Let us begin with a tyrosine. It sits on the C-terminal helix of our target, the bacterial toxin ParE, at a site that also takes in hydrophobic strand residues and a loop bearing an aspartate.

Here is the target: MFIRITPLALVDLQDIKKYIFAELQNQAAAENTLRKIIAAYKKLADVPFLGSSLATKIDVPTDYRFLISGAYLIFYKIEDRYISISRIIYGKRDYAKILFGELA

And here is the helical, 77-residue minibinder we started from: NKEEKERRETMKIFLKLVFILANAENYSAEEIEKVAKEGKEIFKEFKLSPKEKEILIILLAVAYYIIDKKLEEAKAQ

Every structure and binding effect I describe was computed, and nothing was measured. Mutations always refer to the binder, and each trial built on the best design so far.

The first trial combined F14Y, K44N, K51H and I66Q, and predicted affinity was about unchanged. Binder position 44 gave up its salt bridge to target D59, and position 51 its hydrogen bond to target E102, while the new glutamine bonded to the backbone of target G91. Gains and losses may have balanced. The starting design stayed.

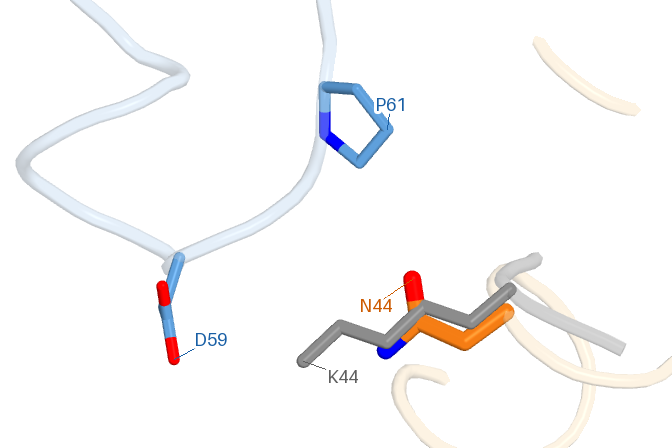
K44N near target D59 and P61, with the old side chain gray, the new one orange and target residues blue. The close-ups each come from a single predicted structure, whose polar contacts are dashed; the text goes by what most predictions agree on, which may be fewer bonds.

Trial 2, with V18I, E54K and I58Q, scored far below the start. No reliable pose emerged, but binder I58 had rested against target F75, R87 and I98, and a polar amide plausibly suited that largely greasy patch poorly.

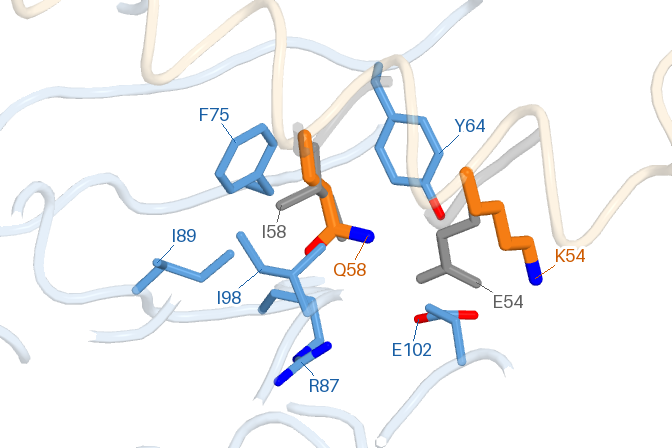
I58Q and E54K with target Y64, F75, R87 and E102.

In trial 3, L21I and K44A left predicted affinity essentially level, and neither was kept. Isoleucine still touched target Y95, while alanine abandoned target D59. Once again, the binder's K44 salt bridge looked dispensable.

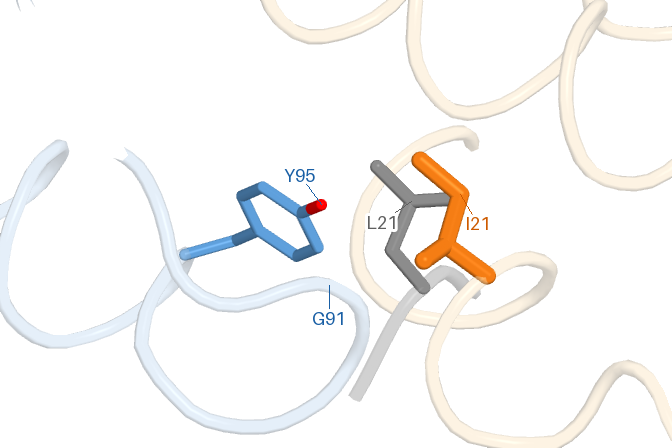
L21I beside target G91 and Y95.

Trial 4 brought F43I, I57W, L60E and Y64V, which were predicted to destabilize the complex severely. The original side chains had covered the target's stretch from I58 to Y64. The variant could not be placed with confidence, so added bulk and buried charge are only suspects.

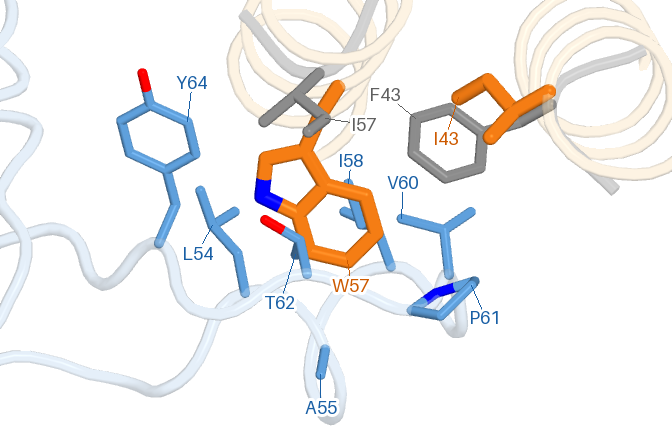
I57W and F43I, overlaid on the earlier pose, with target V60, P61, T62 and Y64.

With A61L and Y65H, trial 5 was less likely to bind, by the model. On binder helix 3, A61 had nestled against target L54 and F75, and Y65 against target I68 and L73. The new pose was uncertain; perhaps leucine was too large, or histidine too polar.

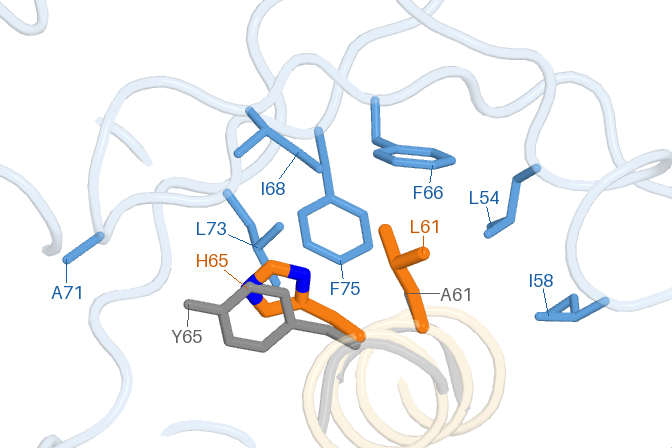
A61L and Y65H among target L54, I68, L73 and F75.

Trial 6 paired K44V with I55V and scored about even with the start, which stayed in place. The valine at 55 still met target E102 and L103 and also reached I98 and L99, suggesting that a smaller branched side chain could serve.

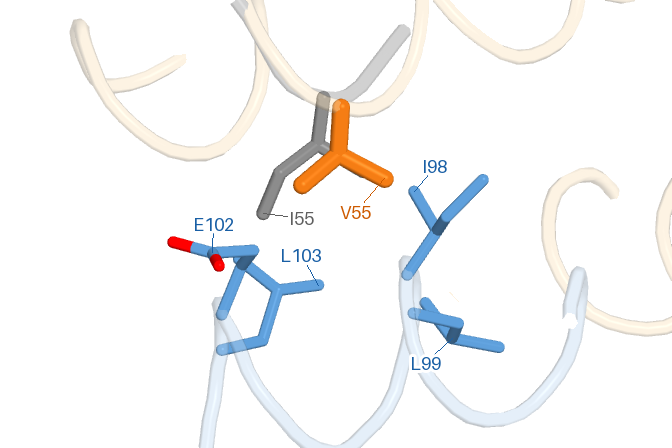
I55V with target I98, L99, E102 and L103.

Trial 7 introduced K40R and E54D, and predicted affinity was higher. On helix 2, arginine kept the contact with target V60 and added a salt bridge to D59. The shorter aspartate stayed against target Y64, without the hydrogen bond, and no longer sat near the like charge of target E102. Either change could have helped, and both were carried forward.

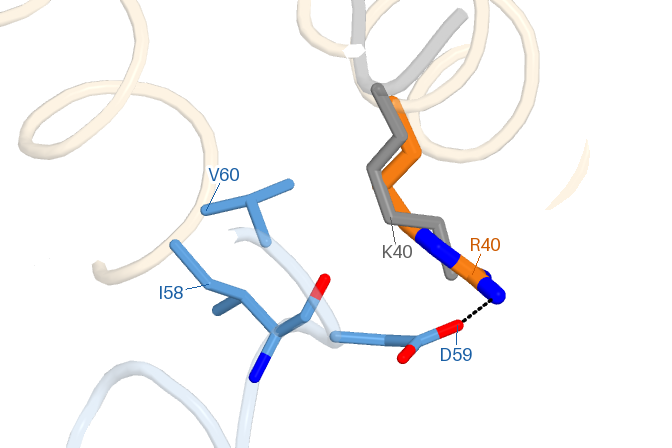
K40R beside target I58, D59 and V60.

In trial 8, R40Q, K44M, L60Q and A61S scored far below the best design so far. They removed both positive charges facing target D59 and set polar groups where target L54, I58 and F75 had been covered. That seems a likely cost, though no dependable pose confirmed it.

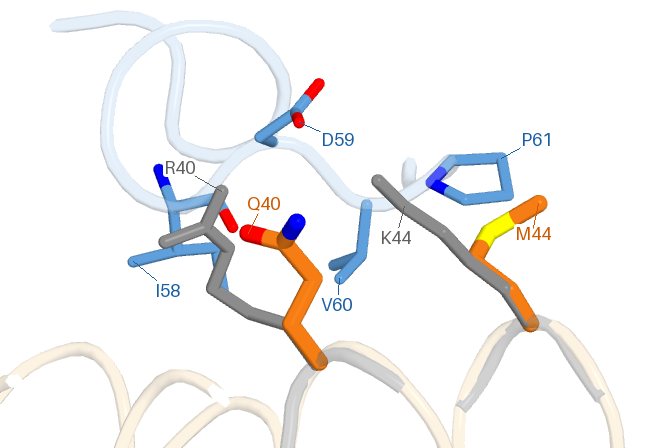
K44M and R40Q, overlaid on the earlier pose, with target I58, D59, V60 and P61.

Trial 9 changed helix 1 through V18A, L21S and A22S, which were predicted to stabilize the complex. Positions 18 and 21 still touched target Y95, and the serine at 22 grazed target R93, D94 and Y95. Smaller side chains at 18 and 21 may have accommodated the tyrosine more comfortably. All three were kept.

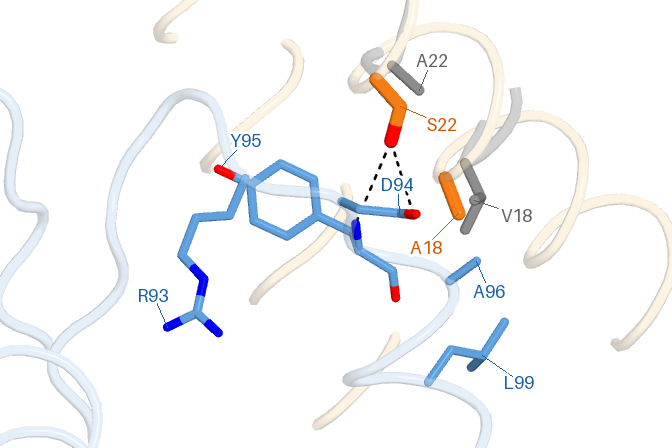
V18A and A22S with target R93, D94, Y95, A96 and L99.

Trial 10 was R40Y alone, and predicted affinity was much lower. Tyrosine lay against target I58, D59 and V60, but could not replace the salt bridge, and binder K44 lost its bonds to D59 too. Here we can blame a single mutation, and infer that this loop preferred a positive partner at binder position 40.

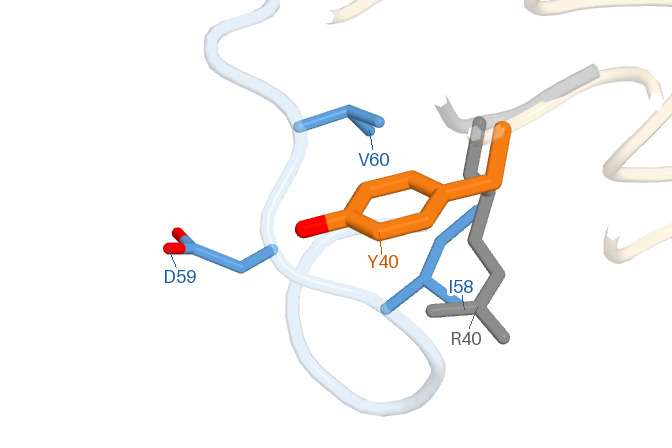
R40Y beside target I58, D59 and V60.

L15F, R40F and I55F made trial 11 far less likely to bind, by the model, with no trustworthy pose. Position 40 again lost its charge, and a ring at 55 may have crowded target L99, E102 and L103, where isoleucine had fitted.

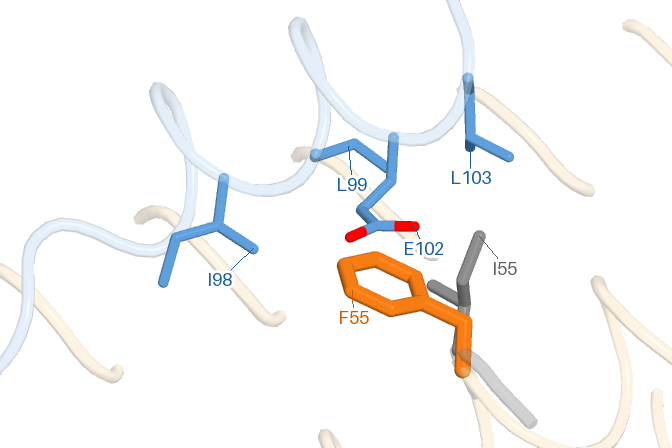
I55F with target I98, L99, E102 and L103.

Trial 12 tried L15F, K44E, K51P and I58E, and scored far below the best design so far. Its pose was unresolved, but the chemistry suggests several liabilities: an acid facing target D59, another against target F75, and a proline replacing the lysine that had bonded to target E102.

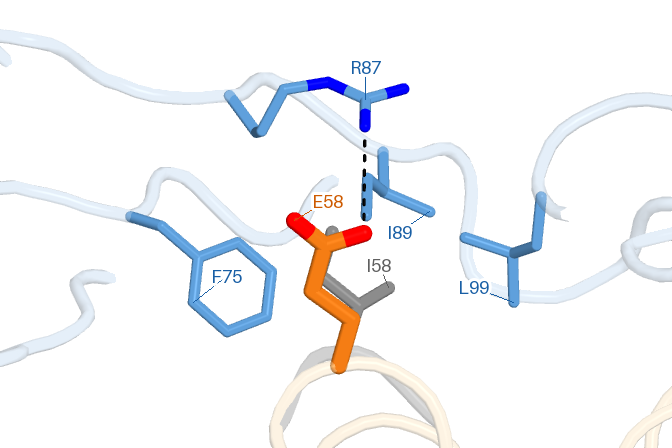
I58E among target F75, R87, I89 and L99.

For trial 13, with E45N, D54R and V62M, predicted affinity fell sharply. Arginine at 54 lost the hydrogen bond that aspartate had by then formed with target Y64, and binder R40 lost its salt bridge. Methionine retained the contacts with target L73 and Y95, and position 45 stayed off the interface, so the charge reversal is my leading suspect.

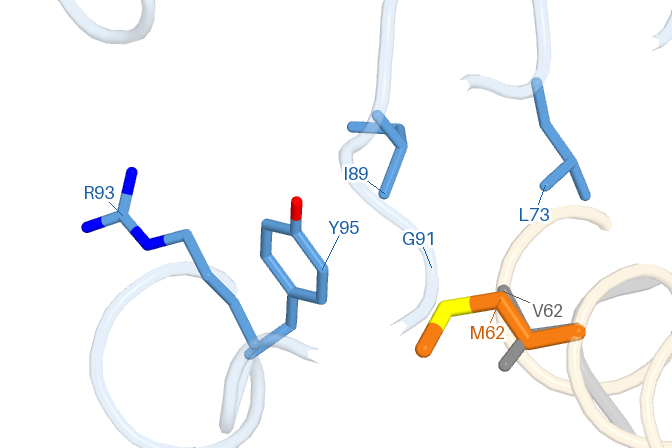
V62M with target L73, I89 and Y95.

Trial 14, the single mutation F19Y, was predicted to stabilize the complex and was kept. Neither ring made steady contact with the target. Nearby, however, binder F14 moved from target L99 to F100 and L103, and binder A18 also reached F100. The benefit was presumably indirect, through a shift in how helix 1 met the target.

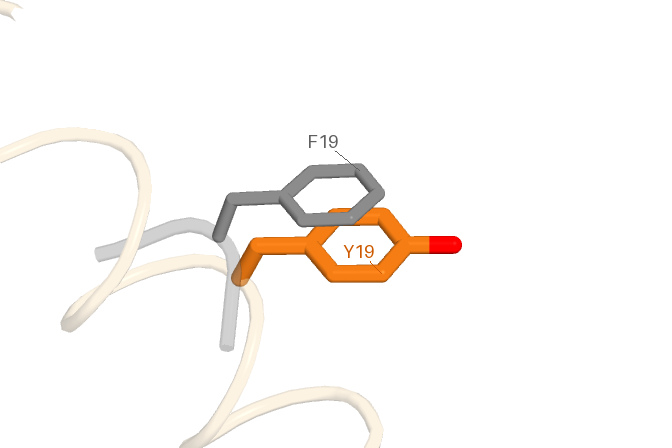
F19Y on the binder.

Trial 15 combined F14I, E52V and I66V and was much less likely to bind, by the model. Position 14 let go of target F100 and L103, and binder L15 and A18 also lost F100. Positions 52 and 66 hardly engaged the target, which points toward the loosened helix 1.

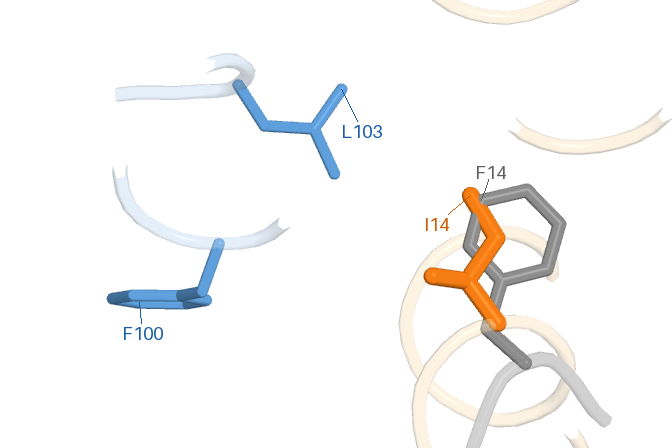
F14I near target F100 and L103.

In trial 16, F14I, E52V and V62M also gave much lower predicted affinity. Isoleucine held target F100 but not L103, while methionine gained target I89. The binder's S21 hydrogen bond and R40 salt bridge disappeared, though these mixed changes identify no clear cause.

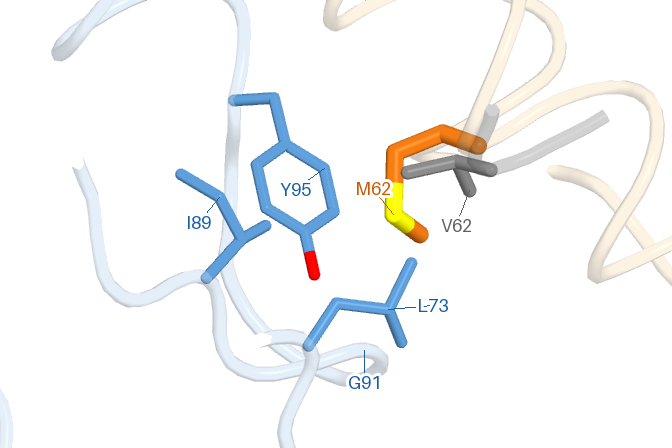
V62M beside target L73, I89, G91 and Y95.

S21V, E52A, I58V and L59I, in trial 17, were predicted to destabilize the complex greatly. Valine at 21 could not keep serine's hydrogen bond to target Y95. Valine at 58 retained target F75 and I89 but lost R87, Y95 and L99, possibly leaving that pocket underfilled.

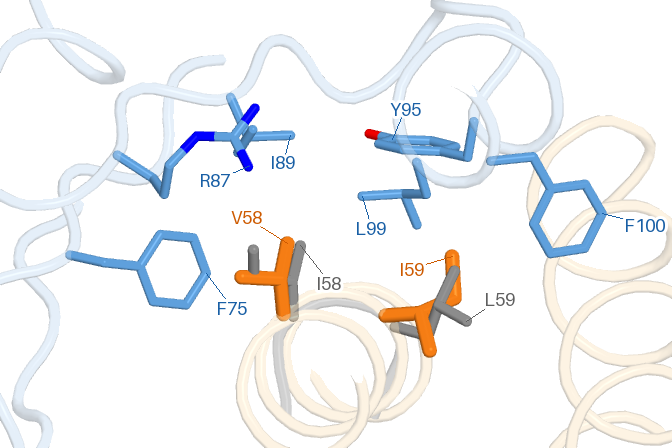
I58V and L59I among target F75, R87, I89, Y95 and L99.

Trial 18 joined F14I, L15A and V62M, and scored above the best design so far. Methionine extended beyond target Y95 to L73, F75 and I89, isoleucine held target F100 and L103, and alanine still touched F100. Compare trial 16, which had E52V in place of L15A. The same polar bonds were lost both times, so those losses alone cannot explain that result. Perhaps the smaller residue at 15 let its neighbours settle. All three mutations went forward.

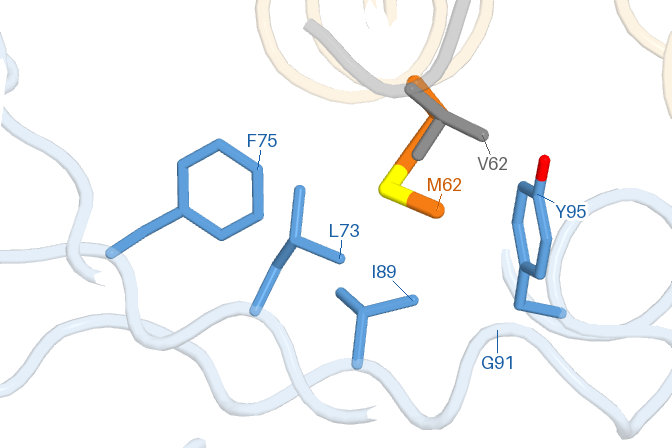
V62M among target L73, F75, I89 and Y95.

Trial 19 added M11R, E45N, E52V and I66V, and predicted affinity was higher, so all were kept. Position 11 left target F100 and L103, the other mutated positions made little or no contact, and binder R40 regained its salt bridge to target D59. The contacts explain this only partly. Notice that E45N, E52V and I66V had all appeared in losing combinations.

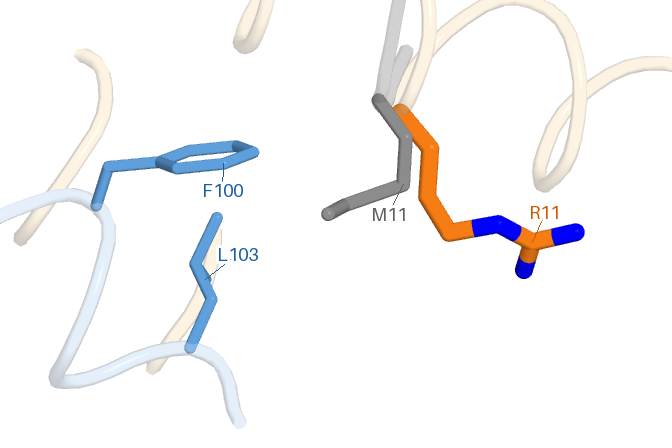
M11R near target F100 and L103.

That was the best design overall, with a confidently modelled interface and predicted affinity far above the start: NKEEKERRETRKIIAKLAYISSNAENYSAEEIEKVAKEGREIFKNFKLSPKVKDILIILLAMAYYVIDKKLEEAKAQ

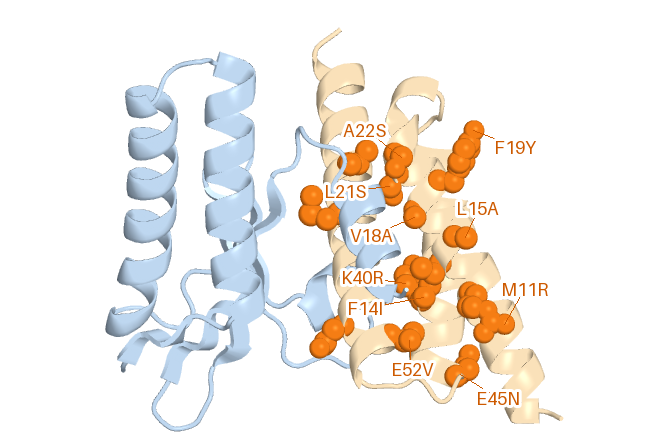
The final complex, with the target pale blue, the binder pale orange and side chains that differ from the start as orange spheres.

So what does this target want? The predictions favored a hydrophobic face on binder helix 3: isoleucines at 57 and 58, a small alanine at 61, and isoleucine or valine at 55. Methionine at 62 reached from the target's strands to Y95, our opening tyrosine, but featured in a gain only alongside I14 and A15. Binder F43, Y64 and Y65 completed the packing, though none was tested alone.

Around that core, the predictions favored arginine at binder position 40 facing target D59, and aspartate at 54 facing target Y64, while binder K44 appeared replaceable in the starting design. On helix 1 they favored small residues at 15, 18, 21 and 22, a hydrophobic residue at 14 against target F100 and L103, and tyrosine at 19.

They argued against an aromatic ring at 40 and, less certainly because the mutations came in groups, against polar residues in the core, a positive charge at 54, and extra bulk at 55, 57 or 61.